Researcher: The target is the UspA domain protein from Kineococcus.

Target sequence: MCGPRSQHPLVVVGYEPGDEHAVLEALAQARLRGGSVAVVAAAPLPDALLLRLRTAPVGLDLRLPPEGADVTEAVLDLAEREQAALLVVGLTRRGVDDLLGGRARLVVLDAPCPVLSVPEPASGSGCLPPADALTMGV

Starting minibinder: SEERRELFERIKKIYRKYFGDEDVEIYEEIQKAGFLRYGGAVYFFPSPNSEINREFLEEIVELLR

Predicted structure:
Amino acid sequence: MCGPRSQHPLVVVGYEPGDEHAVLEALAQARLRGGSVAVVAAAPLPDALLLRLRTAPVGLDLRLPPEGADVTEAVLDLAEREQAALLVVGLTRRGVDDLLGGRARLVVLDAPCPVLSVPEPASGSGCLPPADALTMGV
Amino acid sequence: SEERRELFERIKKIYRKYFGDEDVEIYEEIQKAGFLRYGGAVYFFPSPNSEINREFLEEIVELLR
């Protein structure tokens, strides 16, 4: 299979402040698959997170949502257009309640591909997690 | 701990109903890894079928009330 290196499998994640762990999980999932990650960012990524993304052996597509679109709409549209293998969505401190009525619910109900939700880490997470914050493959 | 375990088993039964036995084993492993890494629950939705996911989430809502 000799296609463009970073096209498949694609993992898509949205970013707003507080989603750093979801972005790192998306990076880890892409790495396990030998694929690439696309990050739709509504705000600038912290420098440390951006460094991890740029130095990982994973293709990176970093983009803004279209003007007027929110991150959720943008990630869903991107996942459909690019036939993503996985969408990663962050949960807030409300946890499963986001799946019942928050943005994570919207992603799960409209996603064109499997979805992995990642909880906001426990308190004391003011520091970025270690570079080896890997998870199991799905 | 007893409440959390009971809740987890009930959610697992609902998960099995909509996604099957094979995916329940994956769900269990993901939850264990999620608690170790994040201190919280991780959820995996293997199906892009909106109707299945909607019904699953509605049962979860009823359970959590």

Modeller: All the structures and binding outcomes we discuss are computed predictions, not measurements.

Researcher: Does the binder gain or lose affinity with glutamate in place of Lys32 and lysine in place of Ser50?

Modeller: It gains predicted affinity, and this candidate becomes the current lead. In helix 3, Ser50 hydrogen-bonds to the backbone of target Leu109, whereas lysine rests against that leucine and forms a salt bridge with target Asp110. The charge pairing plausibly helps, though the helix 2 edit could contribute too, despite making no steady contact.

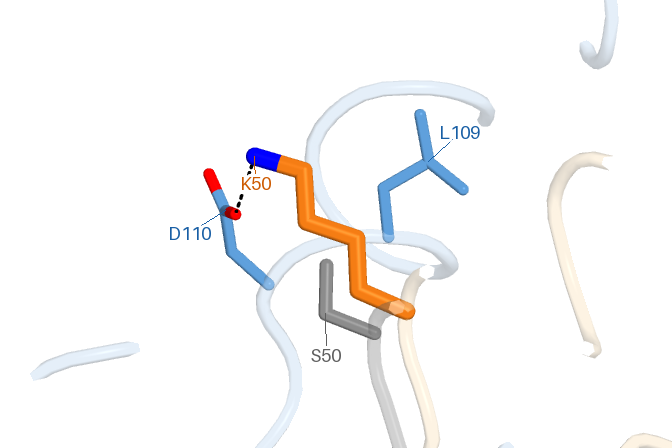
Lysine in place of Ser50 beside target Leu109 and Asp110, with the old side chain gray, the new one orange and target residues blue. In every panel, a dashed line is a polar contact in that particular model; the text counts only contacts that most of the models share.

Researcher: Should tyrosine in place of Phe56, with phenylalanine in place of Leu57, enhance or reduce affinity?

Modeller: It is expected to reduce it greatly. Both sit in helix 3, where position 56 has no steady contact either way. Leu57 meets target Leu99, and phenylalanine also reaches Arg105, Val108 and Leu109. But the binder shifts, and its Tyr38 loses target Pro119 and Ala122. The ring may be too bulky here.

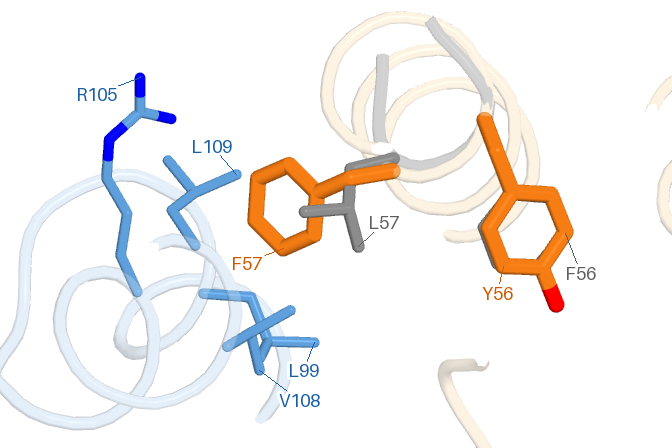
Phenylalanine in place of Leu57 and tyrosine in place of Phe56, with target Leu99, Arg105, Val108 and Leu109.

Researcher: Is binding lost with methionine in place of Arg37 and leucine in place of Arg54?

Modeller: Yes, predicted binding falls sharply, and no reliable pose emerges. Arg37, in helix 2, pairs with target Glu25 and hydrogen-bonds to the backbone of Asp132, neither of which methionine's side chain can reproduce. Arg54, in helix 3, only grazes the target, so I suspect the loss of Arg37 matters more.

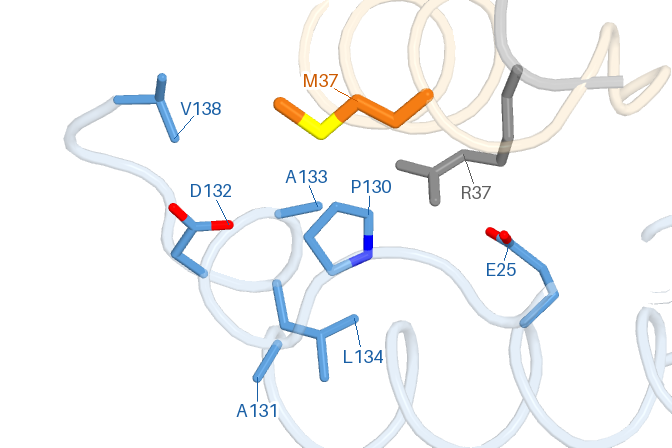
Methionine in place of Arg37, near target Glu25, Asp132 and Leu134.

Researcher: Would glycine in place of Ile30 be worth keeping?

Modeller: No, modelled binding declines steeply, and the binder cannot be placed with confidence. Ile30 only brushes target Leu116, Leu134 and Thr135, so lost contact explains little. Glycine's flexibility may destabilize helix 2, which carries the binder's Arg37 and Tyr38.

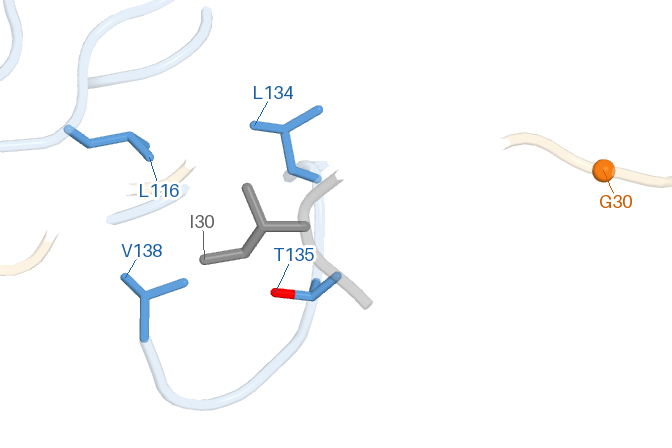
Glycine in place of Ile30, overlaid on the earlier pose near target Leu116, Leu134 and Thr135.

Researcher: Suppose I claim that tryptophan in place of Gly39, with tyrosine in place of Leu57, beats the current lead. Do you agree?

Modeller: I disagree; it is predicted to bind worse. At loop position 39, a faint contact with target Ala122 becomes one with Pro119. Tyrosine adds packing and a hydrogen bond to the backbone of target Leu99, but the pose moves, and binder Tyr38 loses its bonds to target Glu25 and Ala122. Those losses may outweigh the local gains.

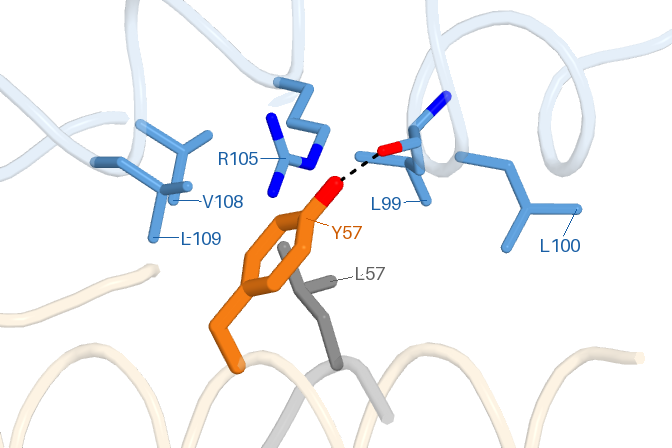
Tyrosine in place of Leu57, among target Leu99, Arg105, Val108 and Leu109.

Researcher: Tell me whether affinity rises or falls with tyrosine in place of Val42 and isoleucine in place of Pro48.

Modeller: Neither; predicted affinity is about the same, so the current lead stays. Both are loop positions. Tyrosine keeps valine's contacts with target Pro119 and Leu134, adds packing and hydrogen-bonds to Glu25. Binder Tyr38 loses its own bond to that glutamate, suggesting a trade. Isoleucine, like proline, lies against target Pro112 and Cys113.

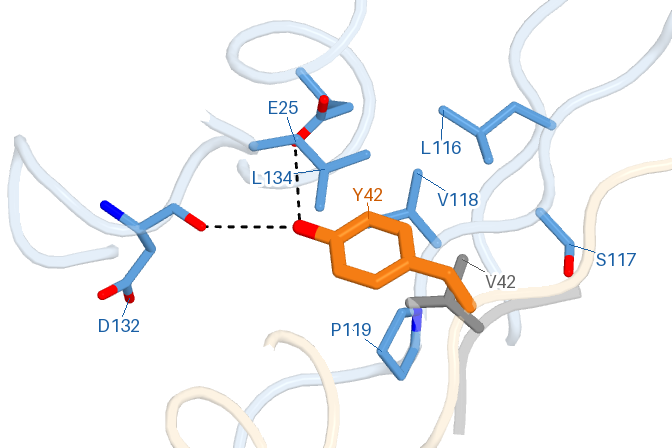
Tyrosine in place of Val42, with target Glu25, Leu116, Pro119 and Leu134.

Researcher: Is isoleucine in place of Tyr43 expected to enhance or reduce affinity?

Modeller: It is expected to enhance it, and this candidate becomes the current lead. This strand position keeps its backbone pairing with target Ser117 but gives up packing against Val96 and Leu99, while binder Val61 picks up target Leu99. Isoleucine's beta-branched shape suits a strand, and its smaller size may let helix 3 settle closer.

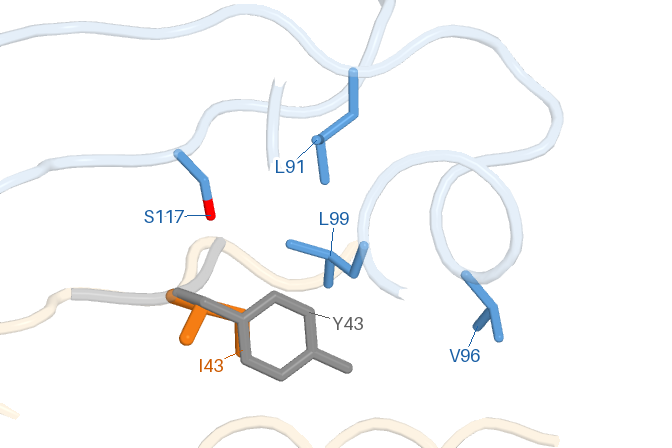
Isoleucine in place of Tyr43, near target Val96, Leu99 and Ser117.

Researcher: Does binding suffer with lysine in place of Ala41 and leucine in place of Ile43?

Modeller: Yes, predicted binding drops a long way. Loop residue Ala41 only skims target Pro119, while lysine forms a salt bridge with Glu25. However, the binder moves: leucine lies against target Leu116, and the backbone pairing with target Ser117 passes from binder position 43 to Val42. The strand seems to slip out of register.

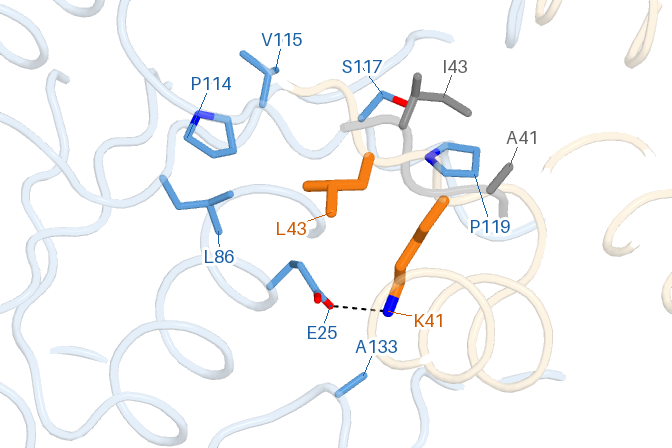
Lysine in place of Ala41 and leucine in place of Ile43, with target Glu25, Ser117 and Pro119.

Researcher: Is alanine in place of Arg4 worth adopting?

Modeller: No, computed binding is far worse. Neither residue, in helix 1, has a steady target contact, yet the pose changes and binder Arg37 loses its bond to target Asp132. Arg4 may support the binder's fold, but the contacts don't establish why it matters.

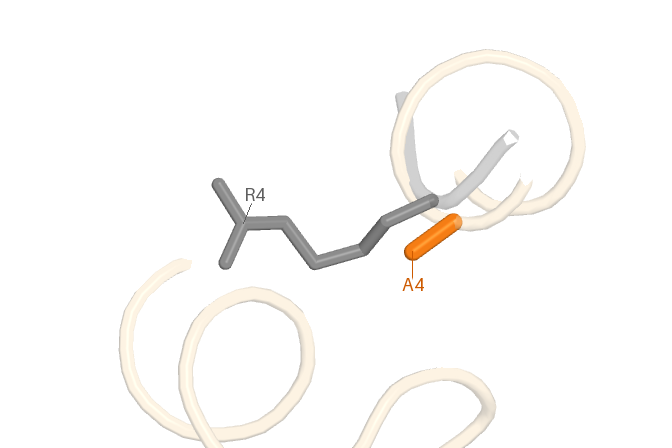
Alanine in place of Arg4, with no target residue close enough to show.

Researcher: Agree or disagree: lysine in place of Glu2, with alanine in place of Gln31, makes a better binder.

Modeller: Agree; it is predicted to bind better, and both edits join the current lead. These positions, in helices 1 and 2, make no lasting target contact before or after, so contacts don't explain the gain. Overall charge or alanine's preference for helices might.

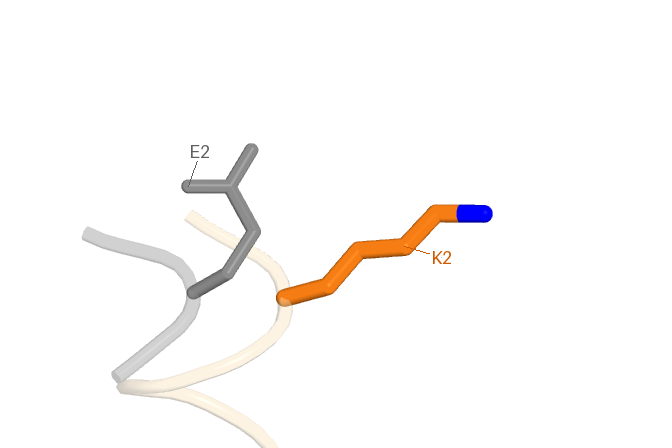
Lysine in place of Glu2, with no target residue nearby.

Researcher: Is affinity gained or lost with histidine in place of Arg37 and glutamate in place of Lys50?

Modeller: A great deal of predicted affinity is lost. The salt bridges to target Glu25 and Asp110 both disappear, and neither new residue holds a contact. Histidine is shorter than arginine and mostly neutral, and glutamate would repel aspartate, so either edit could hurt.

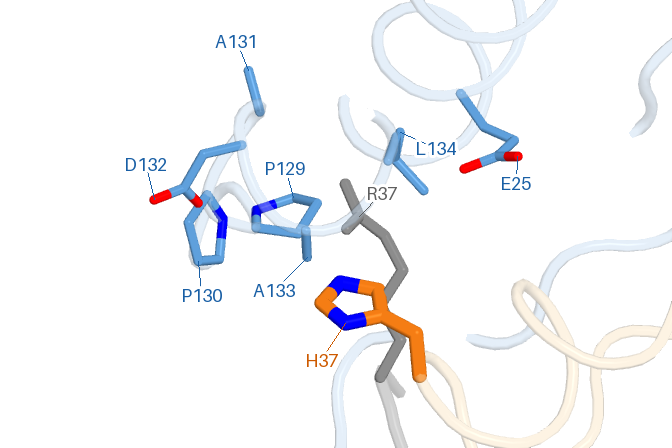
Histidine in place of Arg37, near target Glu25, Asp132 and Leu134.

Researcher: Would you expect alanine in place of Gly34, with methionine in place of Asn53, to raise or lower affinity?

Modeller: I'd expect much lower affinity. Gly34, in helix 2, grazes target Leu134, while alanine presses on Glu25 and Leu116. In helix 3, methionine keeps target Val108 and adds Leu109. But the binder shifts, and its Arg37 and Tyr38 lose hydrogen bonds to target Asp132 and Glu25, respectively. The added bulk may disturb a close fit.

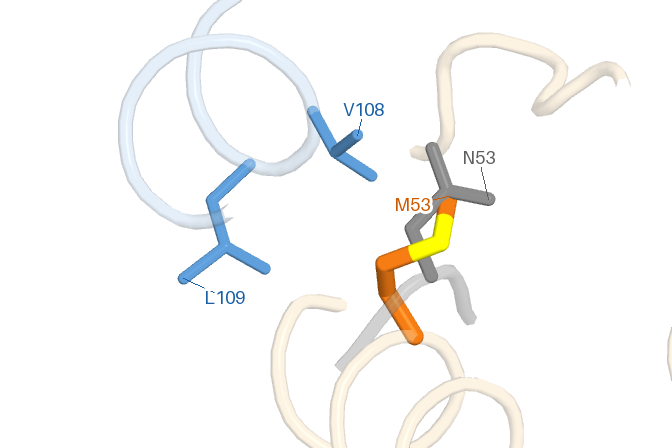
Methionine in place of Asn53, beside target Val108 and Leu109.

Researcher: Is binding lost with proline in place of Gly39 and phenylalanine in place of Leu57?

Modeller: Yes, modelled binding declines severely. Proline brushes target Pro119, where glycine has no steady contact. Phenylalanine trades target Leu99 and Leu109 for Ala104 and Arg105, and in the altered pose binder Arg37 and Tyr38 again lose hydrogen bonds. A stiffer loop, the larger ring or both could be responsible.

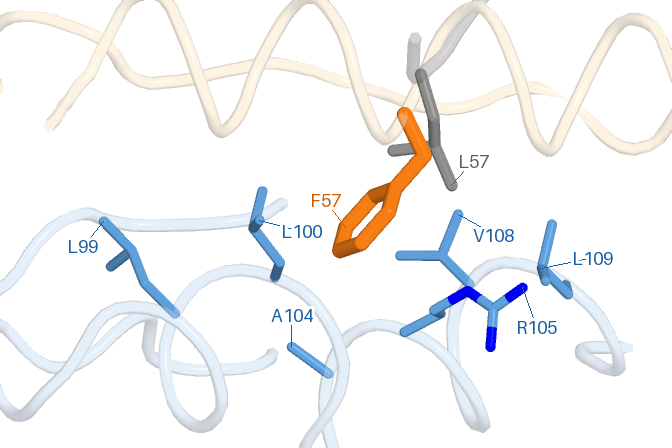
Phenylalanine in place of Leu57, among target Leu99, Ala104, Arg105, Val108 and Leu109.

Researcher: Would aspartate in place of Tyr27 be worth keeping?

Modeller: No, predicted binding is much weaker. Neither side chain steadily touches the target, but the binder moves and its Arg37 loses both target Glu25 and Asp132. Aspartate is a poor helix former and may unsettle helix 2.

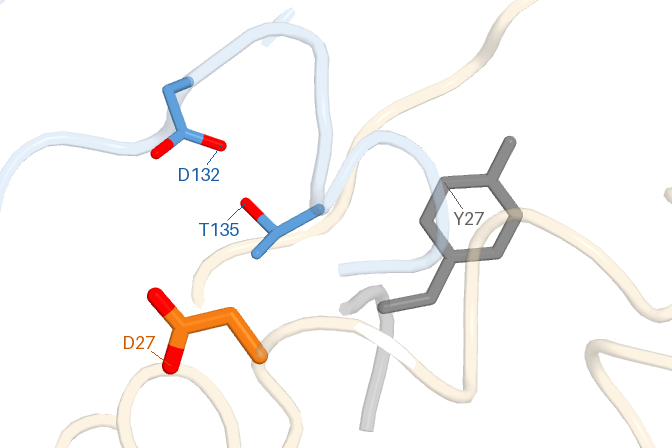
Aspartate in place of Tyr27, with target Asp132 and Thr135.

Researcher: Say I claim that aspartate in place of Tyr27 beats the current lead when paired with phenylalanine in place of Leu57.

Modeller: I disagree; it is predicted to bind far worse. Leu57 normally nestles against target Leu99, Val108 and Leu109, but this candidate yields no trustworthy pose to compare. It may combine a disturbed helix 2 with crowding at helix 3.

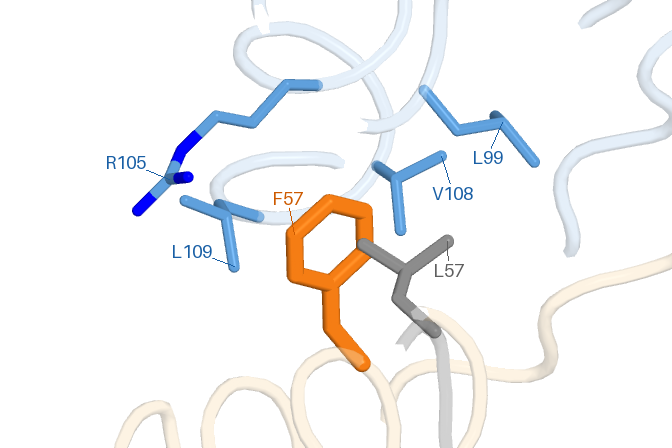
Phenylalanine in place of Leu57, with target Leu99, Arg105, Val108 and Leu109.

Researcher: Does the binder gain or lose affinity with glycine in place of Ile30 and methionine in place of Asn53?

Modeller: It loses heavily in predicted affinity. Ile30's packing against target Met136 gives way to a backbone hydrogen bond with target Gln29 in a displaced pose. Methionine again adds target Leu109 to Val108. Glycine alone is already damaging in an earlier candidate, so it could account for this result.

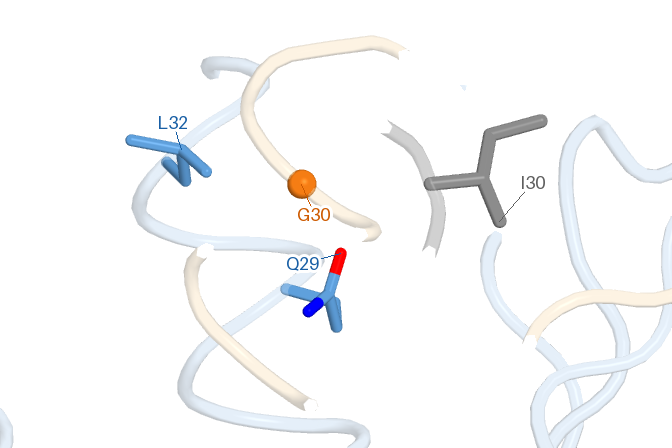
Glycine in place of Ile30, with target Gln29 and Leu32.

Researcher: Should glycine in place of Ala41 enhance or reduce affinity?

Modeller: It is expected to reduce it sharply. Both residues only lightly touch target Val96, Ser117 and Pro119, with glycine also grazing Leu91, yet binder Arg37 lets go of target Asp132. Removing the methyl group may loosen the loop between helix 2 and the strand.

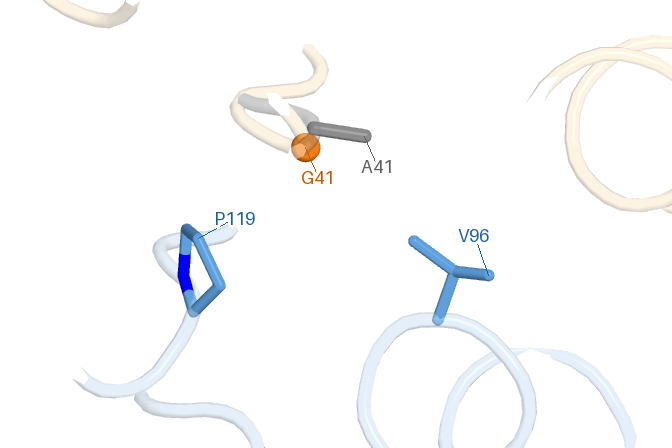
Glycine in place of Ala41, near target Val96 and Pro119.

Researcher: Does binding decline with lysine in place of Asp23 and aspartate in place of Tyr27?

Modeller: Yes, the predicted decline is large. Neither loop position 23 nor helix position 27 holds a target contact before or after. Elsewhere, binder Arg37, Phe44 and Val61 lose packing against target Asp132, Val115 and Leu99, respectively. The effect looks indirect, as with aspartate alone.

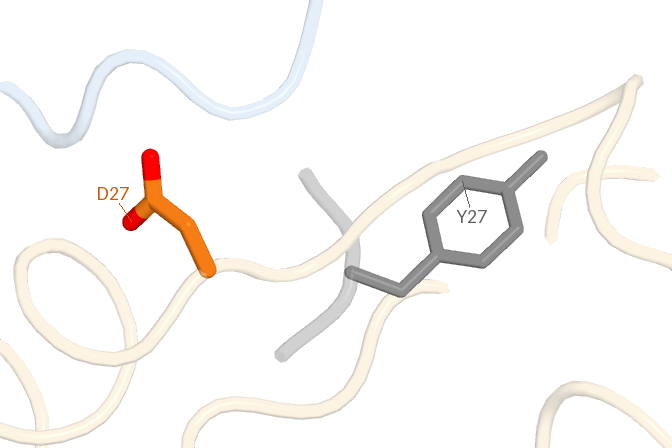
Aspartate in place of Tyr27, with no target residue close enough to draw.

Researcher: Are alanine in place of Gly34 and valine in place of Ser47 worth adopting?

Modeller: No, computed binding is far poorer. Alanine makes no steady contact this time, and neither does serine or valine at loop position 47. Binder Arg37 loses target Asp132, and binder Leu57 loses target Leu109. Both candidates with alanine at 34 disturb Arg37, hinting that glycine suits that spot, though neither isolates the edit.

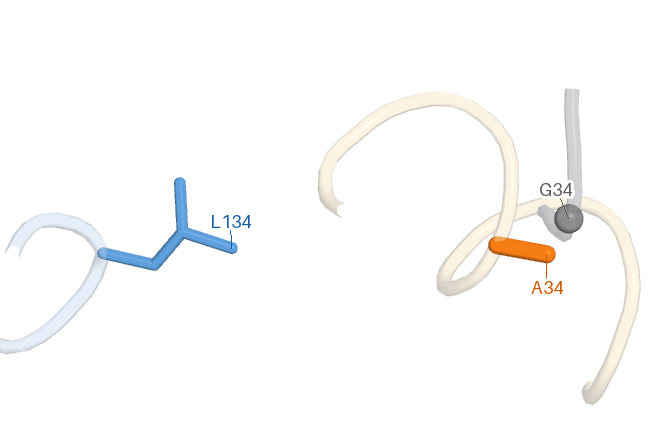
Alanine in place of Gly34, beside target Leu134.

Researcher: Which design comes out best overall?

Modeller: The current lead, which has a confidently modelled interface and is predicted to bind far better than the start. It carries lysine in place of Glu2, alanine in place of Gln31, glutamate in place of Lys32, isoleucine in place of Tyr43 and lysine in place of Ser50.

Final sequence: SKERRELFERIKKIYRKYFGDEDVEIYEEIAEAGFLRYGGAVIFFPSPNKEINREFLEEIVELLR

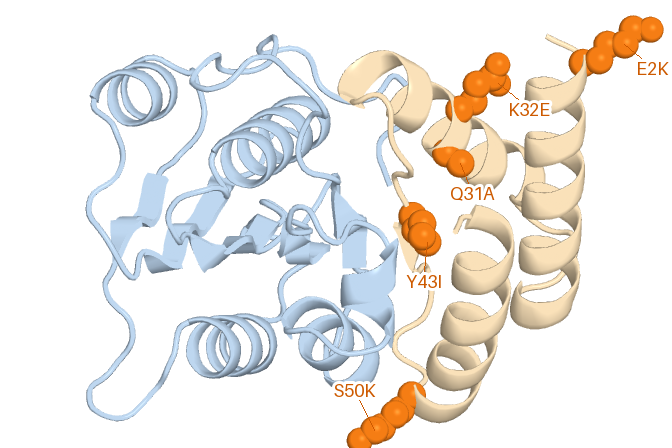
The final complex, with the target pale blue, the binder pale orange and side chains that differ from the start as orange spheres.

Researcher: What does this target want from a binder?

Modeller: The predictions favor a hydrophobic strand paired with the target's own. Binder Ile43 and Phe45 make backbone bonds to target Ser117 and Val115, respectively, with isoleucine preferred over tyrosine at 43. Binder Phe44 covers target Pro114 through Leu116, and binder Pro48 meets target Pro112 and Cys113.

On one side, they favor a long, positive side chain at binder position 37, where arginine reaches target Glu25 and the backbone of Asp132. Binder Tyr38 bonds to the same glutamate, while Ile26 and Ile30 cover target Met136. On the other side, they favor binder Lys50 opposite target Asp110, with the aliphatic Leu57, Val61 and Leu64 along the target's hydrophobic patch of Val96, Leu99, Leu100, Val108 and Leu109.

Within the binder, the predictions argue against glycine at 30 or 41, aspartate at 27 and alanine at 4, even though some of these positions hardly meet the target. Aromatic rings at 57 and replacements for Gly34 or Gly39 also look unfavorable, though that evidence comes from paired edits. Above all, they favor preserving the pose: every candidate that shifts it is predicted to bind worse, whatever contacts it adds.